# Tuning a minibinder against a MerR-type protein

The target was a bacterial HTH merR-type domain-containing protein.

Target sequence: MNIKEVSQKYDLSIDTLRYYERIGLLPKVNRMKNGYRDYSEYDENWVFYIKSMRSAGISVETLIEYVTLFQQGAETIPARKELLLDQREDLALRISDMQNVLARLDKKIEGYEERVLKYEANELDG

Starting minibinder: NLSPEELSKLLDFAIAVYLTKMPPSELHATIKAFVAEDEEKAEKAVSKIADEIIKKFGLSPSVRDQIKEKLREDFRELAEDSEKYEDDDEESQ

Modelled complex:
Amino acid sequence: MNIKEVSQKYDLSIDTLRYYERIGLLPKVNRMKNGYRDYSEYDENWVFYIKSMRSAGISVETLIEYVTLFQQGAETIPARKELLLDQREDLALRISDMQNVLARLDKKIEGYEERVLKYEANELDG
Amino acid sequence: NLSPEELSKLLDFAIAVYLTKMPPSELHATIKAFVAEDEEKAEKAVSKIADEIIKKFGLSPSVRDQIKEKLREDFRELAEDSEKYEDDDEESQ
């Protein structure tokens, strides 16, 4: 699969895919005889993994640190686990914040029509 | 205190984090400035990015030139890659 096809399939710009490869966030991609990138299934799985982790709210900082440690080999597994646990904690906080926003919206919706009708009635009478 | 090697690795990390968060359109425009060899636009972009990195990561202004040179290296290689393989970028490719 060429870089244009990967860009369209995973909704990442071509410049982003090139930059990710340059900084080691993605593994080096094999080249065709003409020098153009030829993404294997392995390469596509990495692109999908990076996109998926970003979508799950893993911070850029954590993701770069994690991939850097991953590339250093198995002796970094404890450090990688610690990064994932930190990211889990961050995600839990974001979920709590979203639940608080939802609760405030529910409170605003409760009795909304009665409050709005009372306000508009006072405006007309007043 | 950081050795020169440790400082260089810290700057590489800060640059990678910043450019990864950079809007794709700004990344593209900066790469195209390097492809076009528009030295004024390229230098302005590199200077702006370096100053933003220093601010966001609380770095000493003394590392500004080192950050700028690392950014030029990154964008020169991205521009060379883009220019050499631009056919993958075009809608009719």

Every structure and outcome here came from a computational prediction, not from a laboratory measurement.

## Helix 2 and the acidic tail

The first mutant, H28R in the binder's helix 2, came out far behind the starting design in the prediction. The histidine had rested against the target's D15 and formed a hydrogen bond with it. Arginine might seem a natural partner for aspartate, but with it the binder could no longer be placed reliably on the target. The site may need a compact hydrogen-bonding group more than a long, charged one. The starting design remained the parent, meaning the best design so far and the basis for the next mutant.

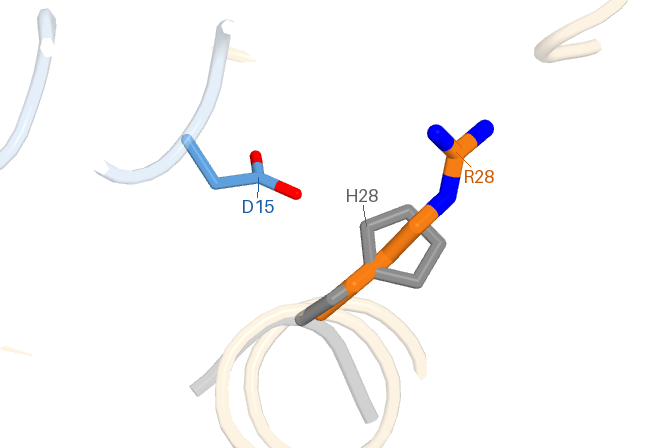
H28R beside the target's D15, with the old side chain in gray, the new one in orange and the target in blue. Throughout, dashed lines are the polar contacts of just the one model drawn; the discussion ignores those that don't recur across predictions.

E90Q, in the binder's C-terminal tail, was predicted to be harmless. The glutamate had no lasting contact with the target, and the neutral glutamine only grazed the target's K4 and Y36, so this charge seemed to matter little. Like every substitution that merely tied with its parent, it was not kept.

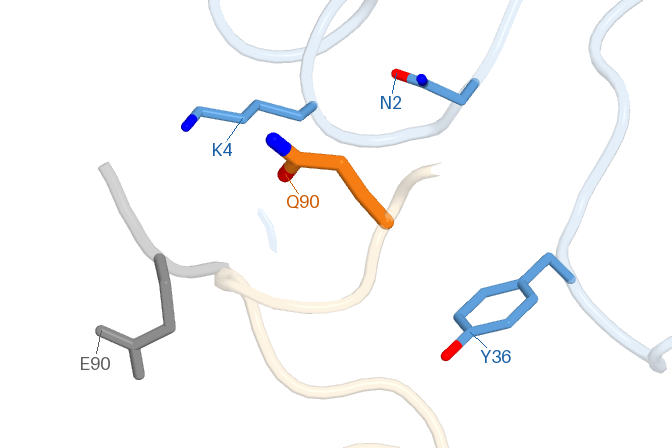
E90Q with the target's N2, K4 and Y36, the old binder superimposed on the new pose.

Next door, E91D left the modelled interaction about where it was. Shortening the acidic side chain turned a residue with no consistent partner into one that brushed the target's K4, apparently too lightly to count.

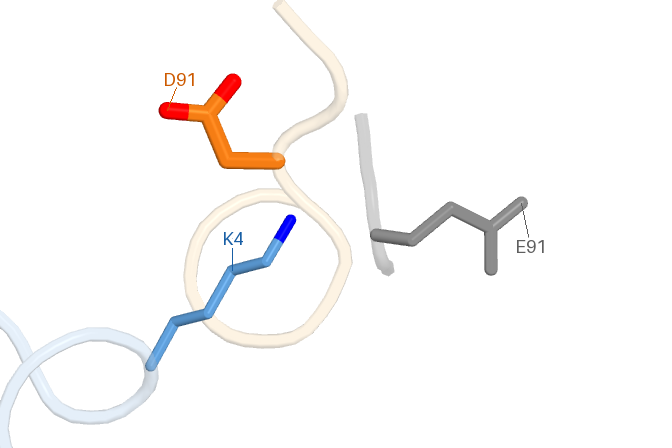
E91D near the target's K4, with the old binder overlaid on the new pose.

## The helices around the target's Y19 and D15

L19V, in helix 1, brought a predicted gain and became the new parent. Both leucine and valine lay against the target's Y19, while the binder's D74 and L78 stopped packing against the target's R22. The contacts alone did not explain the gain, though the smaller hydrophobic side chain may have fitted more comfortably against the aromatic ring.

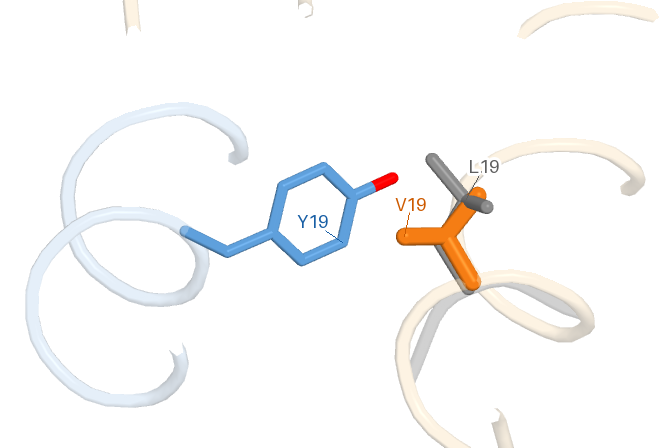
The binder's L19V substitution next to the target's Y19.

With D74I, in helix 4, the modelled interaction got weaker. The aspartate had formed a salt bridge with the target's R22. Isoleucine leaned on the target's Y19 instead, and the binder's L78 regained its contact with R22. The added packing apparently did not make up for the lost charge pair.

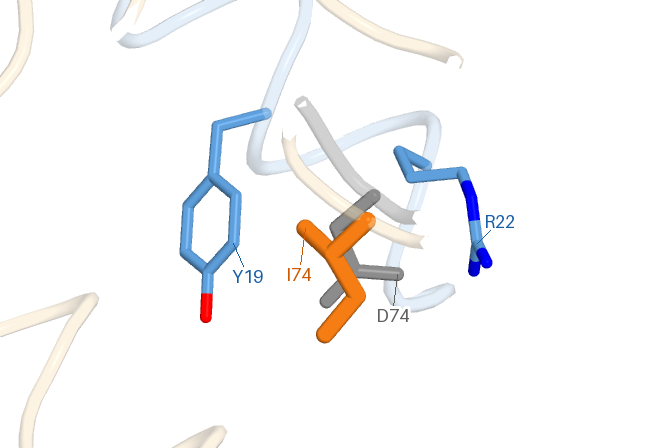
D74I with the target's Y19 and R22.

A turn further along helix 4, L78N produced a large predicted loss. Leucine had nestled against the target's R18 and Y19, whereas the asparagine mutant had no dependable binding pose. A short polar amide is probably a poor match for a surface made of a tyrosine ring and the hydrocarbon stretch of an arginine.

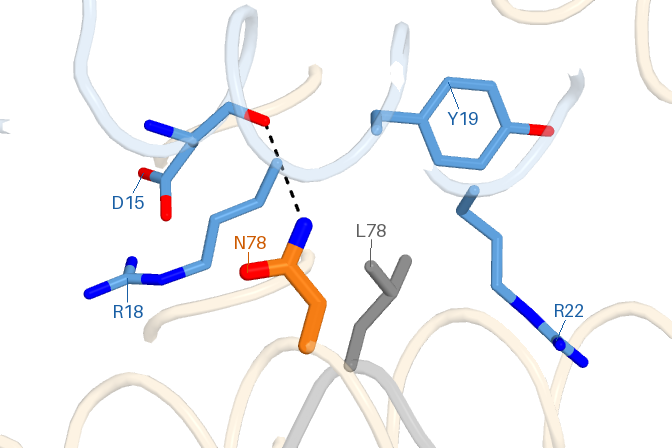
L78N among the target's D15, R18, Y19 and R22.

Back in helix 1, V19M fell far behind the parent in the prediction. Methionine still met the target's Y19, but the binder's F13 and K21 lost their packing against the target's I64 and V60, respectively. A new backbone hydrogen bond between the binder's Y85 and the target's R18 did not compensate. The longer side chain may have nudged helix 1 out of position.

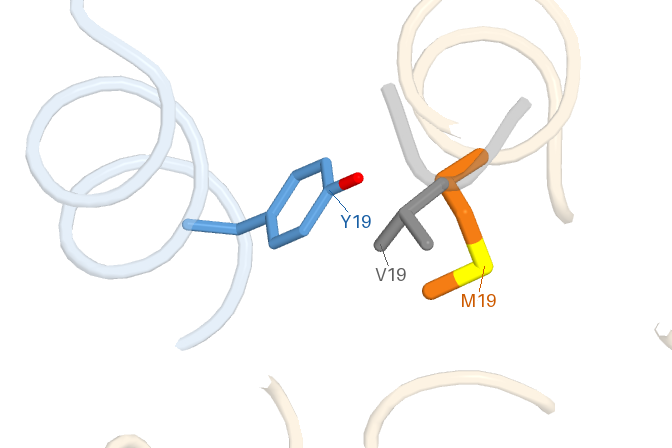
The binder's V19M substitution beside the target's Y19.

L78A was predicted to be very harmful. With the leucine that had covered the target's R18 and Y19 cut back to a methyl group, no convincing complex emerged. Together with L78N, this suggested that being nonpolar was not enough here and that the side chain also needed bulk.

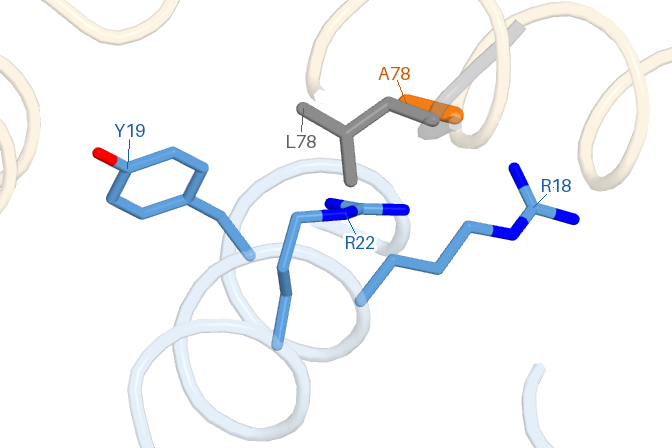
L78A with the target's R18, Y19 and R22.

Another large predicted loss followed from L27G, in helix 2. Leucine had sat against the target's D15, and with glycine the binder's placement became uncertain. Glycine both removes the side chain and tends to loosen a helix, and either effect could have been responsible.

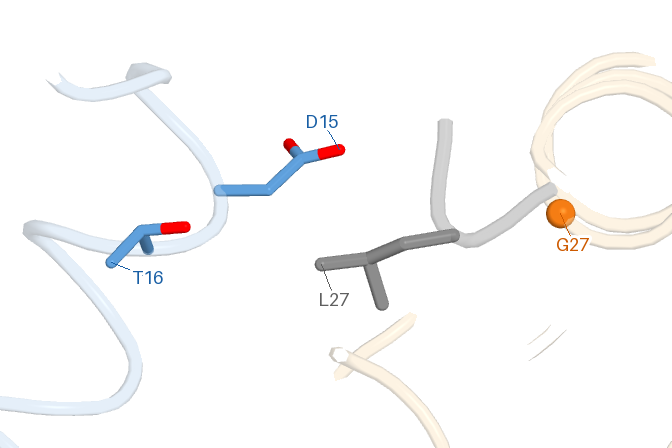
L27G near the target's D15 and T16.

## Across the helices and the adjoining loop

F13L, in helix 1, came out level with the parent in the prediction. Phenylalanine had reached the target's E61 and I64, while leucine kept only E61. Elsewhere, the binder's T20 picked up the target's Y19, and the binder's K21 let go of the target's V60. The aromatic ring appeared dispensable.

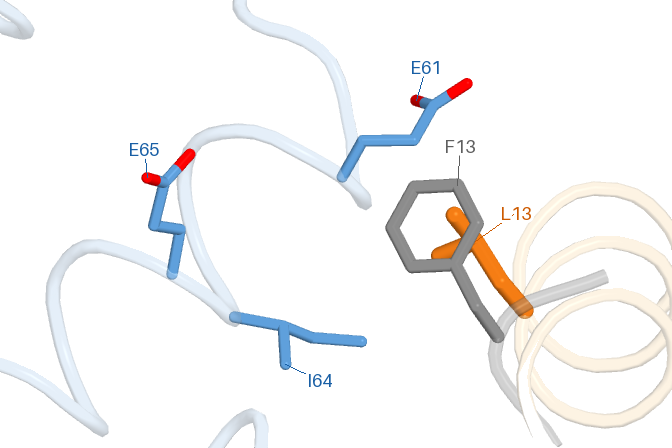
F13L with the target's E61, I64 and E65.

In the loop after helix 4, D87E made no real predicted difference. The longer glutamate settled against the target's Y36, which aspartate had only skimmed. A closer contact did not by itself make a better design.

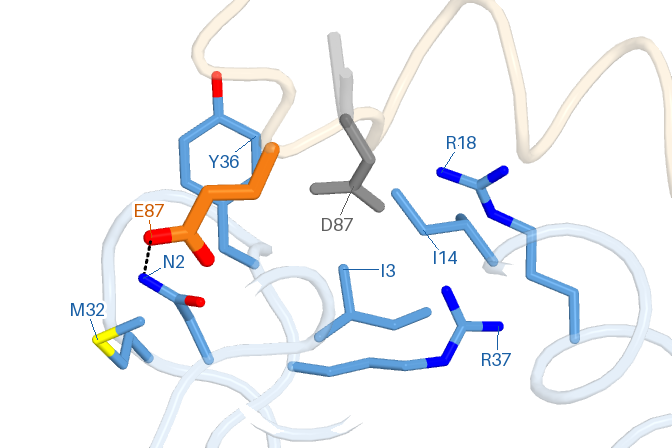
D87E with nearby target residues, including I14, R18, Y36 and R37.

The modelled interaction became much weaker with V19P. Valine had fitted against the target's Y19, but the proline mutant could not be positioned with any confidence. Proline lacks the backbone NH used in helical hydrogen bonds, so it may have distorted this part of helix 1.

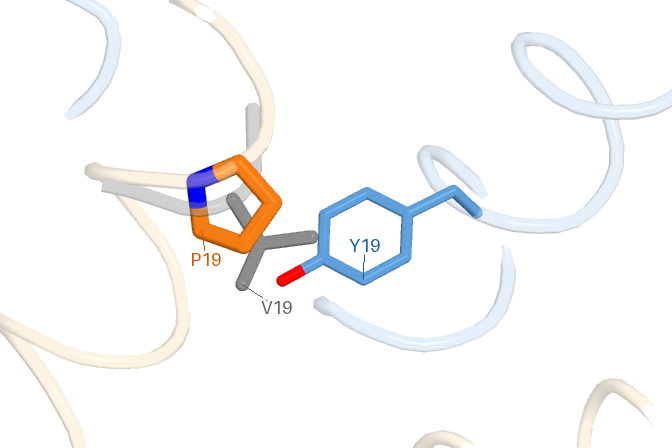
The binder's V19P substitution and the target's Y19.

H28Y also came out far behind in the prediction. It removed the histidine that had hydrogen-bonded to the target's D15 and left no trustworthy pose to inspect. Tyrosine and arginine can both donate hydrogen bonds, so their shared result hinted that histidine's size and geometry mattered.

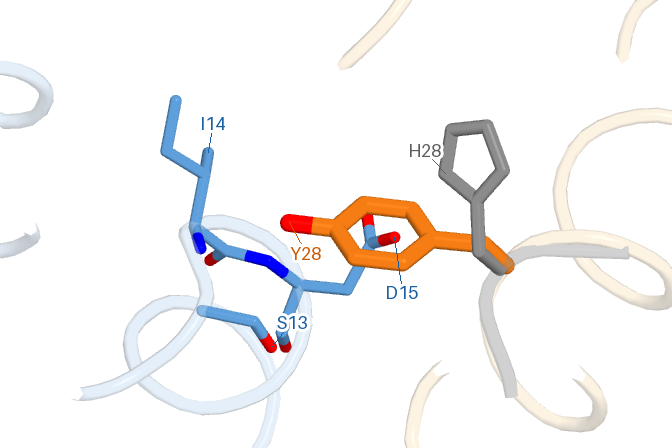
H28Y with the target's S13, I14 and D15, the mutant superimposed on the parent's pose.

## The loop near the target's Y36 and K4

Y85G, just past the end of helix 4, was predicted to be helpful and was carried forward alongside L19V. Tyrosine had spread across the target's R31, G35 and Y36. Glycine gave up that packing and made a backbone hydrogen bond to Y36. The gain came even though the binder's K84 now lay near the target's R31, another positive charge. Losing the ring, or gaining flexibility, may have let the loop's backbone approach the target more closely.

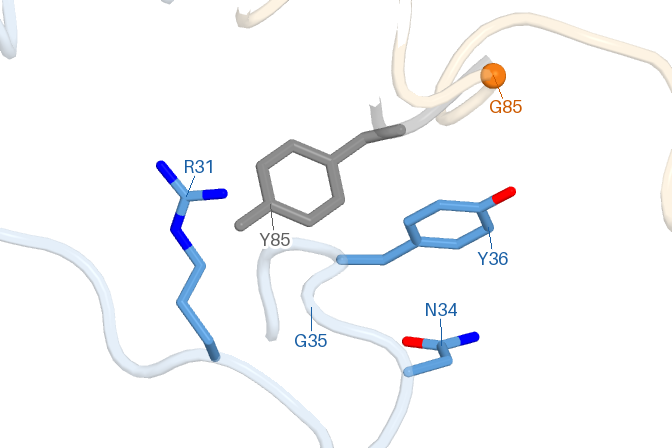
Y85G with the target's R31, N34, G35 and Y36.

D88E gave neither a predicted gain nor a loss against this new parent. Aspartate had made glancing contact with the target's K4, and glutamate found no stable partner. The binder's D87 also lost a salt bridge to the target's R18, at no evident cost.

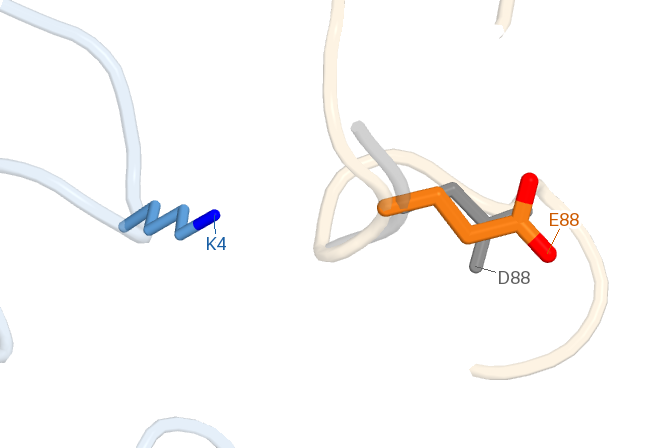
D88E near the target's K4.

## Charges along helices 1 and 4

With F13R the modelled interaction got stronger, and this mutant became the parent. Arginine kept the packing against the target's E61 and dropped I64, while the binder's T20 gained contact with the target's Y19. F13L had made those same changes in an earlier parent without benefit, so they were unlikely to be the whole explanation. A positive charge near the acidic E61 may have helped, although no salt bridge was seen.

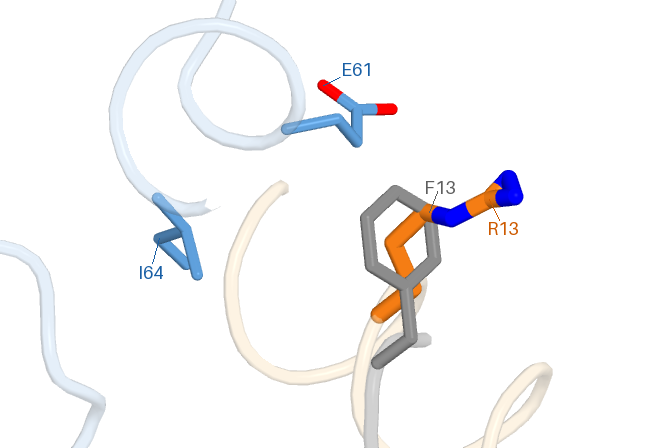
F13R with the target's E61 and I64.

K21A, also in helix 1, was predicted to be harmless but no improvement. In the starting design this lysine had touched the target's V60 and formed a salt bridge with E61, but in the current parent it only brushed the target's R54. Alanine made no regular contact, and there was seemingly little left to lose.

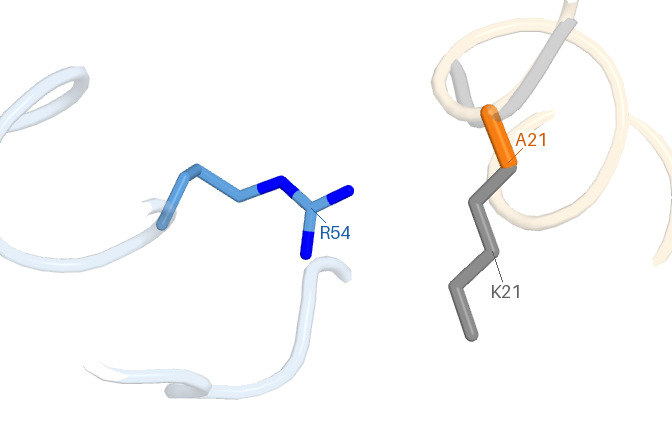
K21A near the target's R54.

D74I, tried again on the parent that now included Y85G and F13R, caused a large predicted loss. As before, it traded the salt bridge with the target's R22 for packing against the target's Y19. The repeat supported the value of the charge pair, though the contacts did not reveal why the penalty was greater this time.

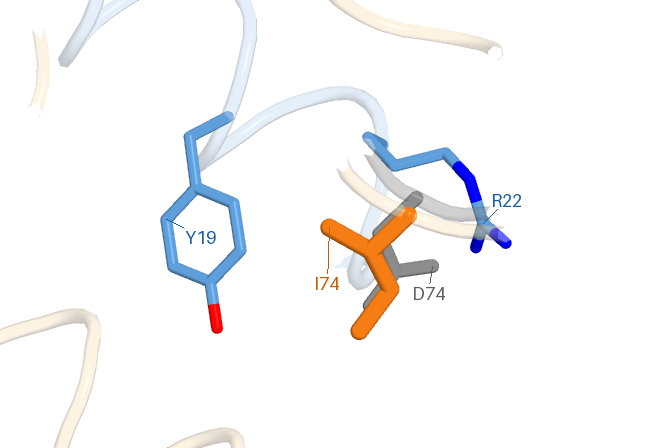
D74I in the updated parent, with the target's Y19 and R22.

## The whole interface

The best design was F13R/L19V/Y85G, which came out far ahead of the starting design in the prediction and had a confidently modelled interface.

Final minibinder: NLSPEELSKLLDRAIAVYVTKMPPSELHATIKAFVAEDEEKAEKAVSKIADEIIKKFGLSPSVRDQIKEKLREDFRELAEDSEKGEDDDEESQ

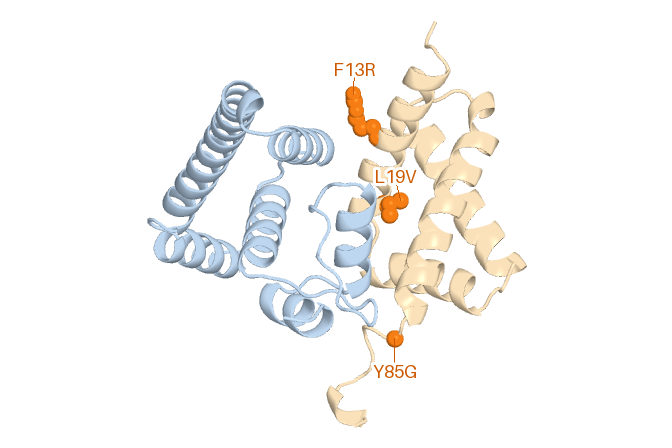
The final complex, with the target in pale blue, the binder in pale orange and the F13R/L19V/Y85G positions as orange spheres.

The predictions favored a binder with closely fitted hydrophobic side chains around the target's D15, R18 and Y19. At binder position 19, compact valine did better than leucine, methionine or proline. Positions 27 and 78 were best left as leucine, since the smaller or more polar replacements cost a great deal. The binder's V17, T20 and I31 added packing but were never varied.

The favored polar anchors were the binder's H28, hydrogen-bonded to the target's D15, and its D74, paired with the target's R22. The predictions argued against a larger residue at 28 and against exchanging the acid at 74 for a hydrophobic group. At binder position 13, beside the target's E61, they preferred arginine.

Past helix 4, the predictions favored glycine over tyrosine at binder position 85, with the backbone meeting the target's Y36. Acidic binder residues around it faced a basic patch on the target: D81 paired with R18, R31 and R37, E86 with R18 and R37, D87 with R18, and D89 with K4. None of these charges was removed, so their individual worth remained untested. Conservative substitutions at binder positions 87, 88, 90 and 91 mattered little, as did alanine at 21, making those the places where the predictions left the most freedom.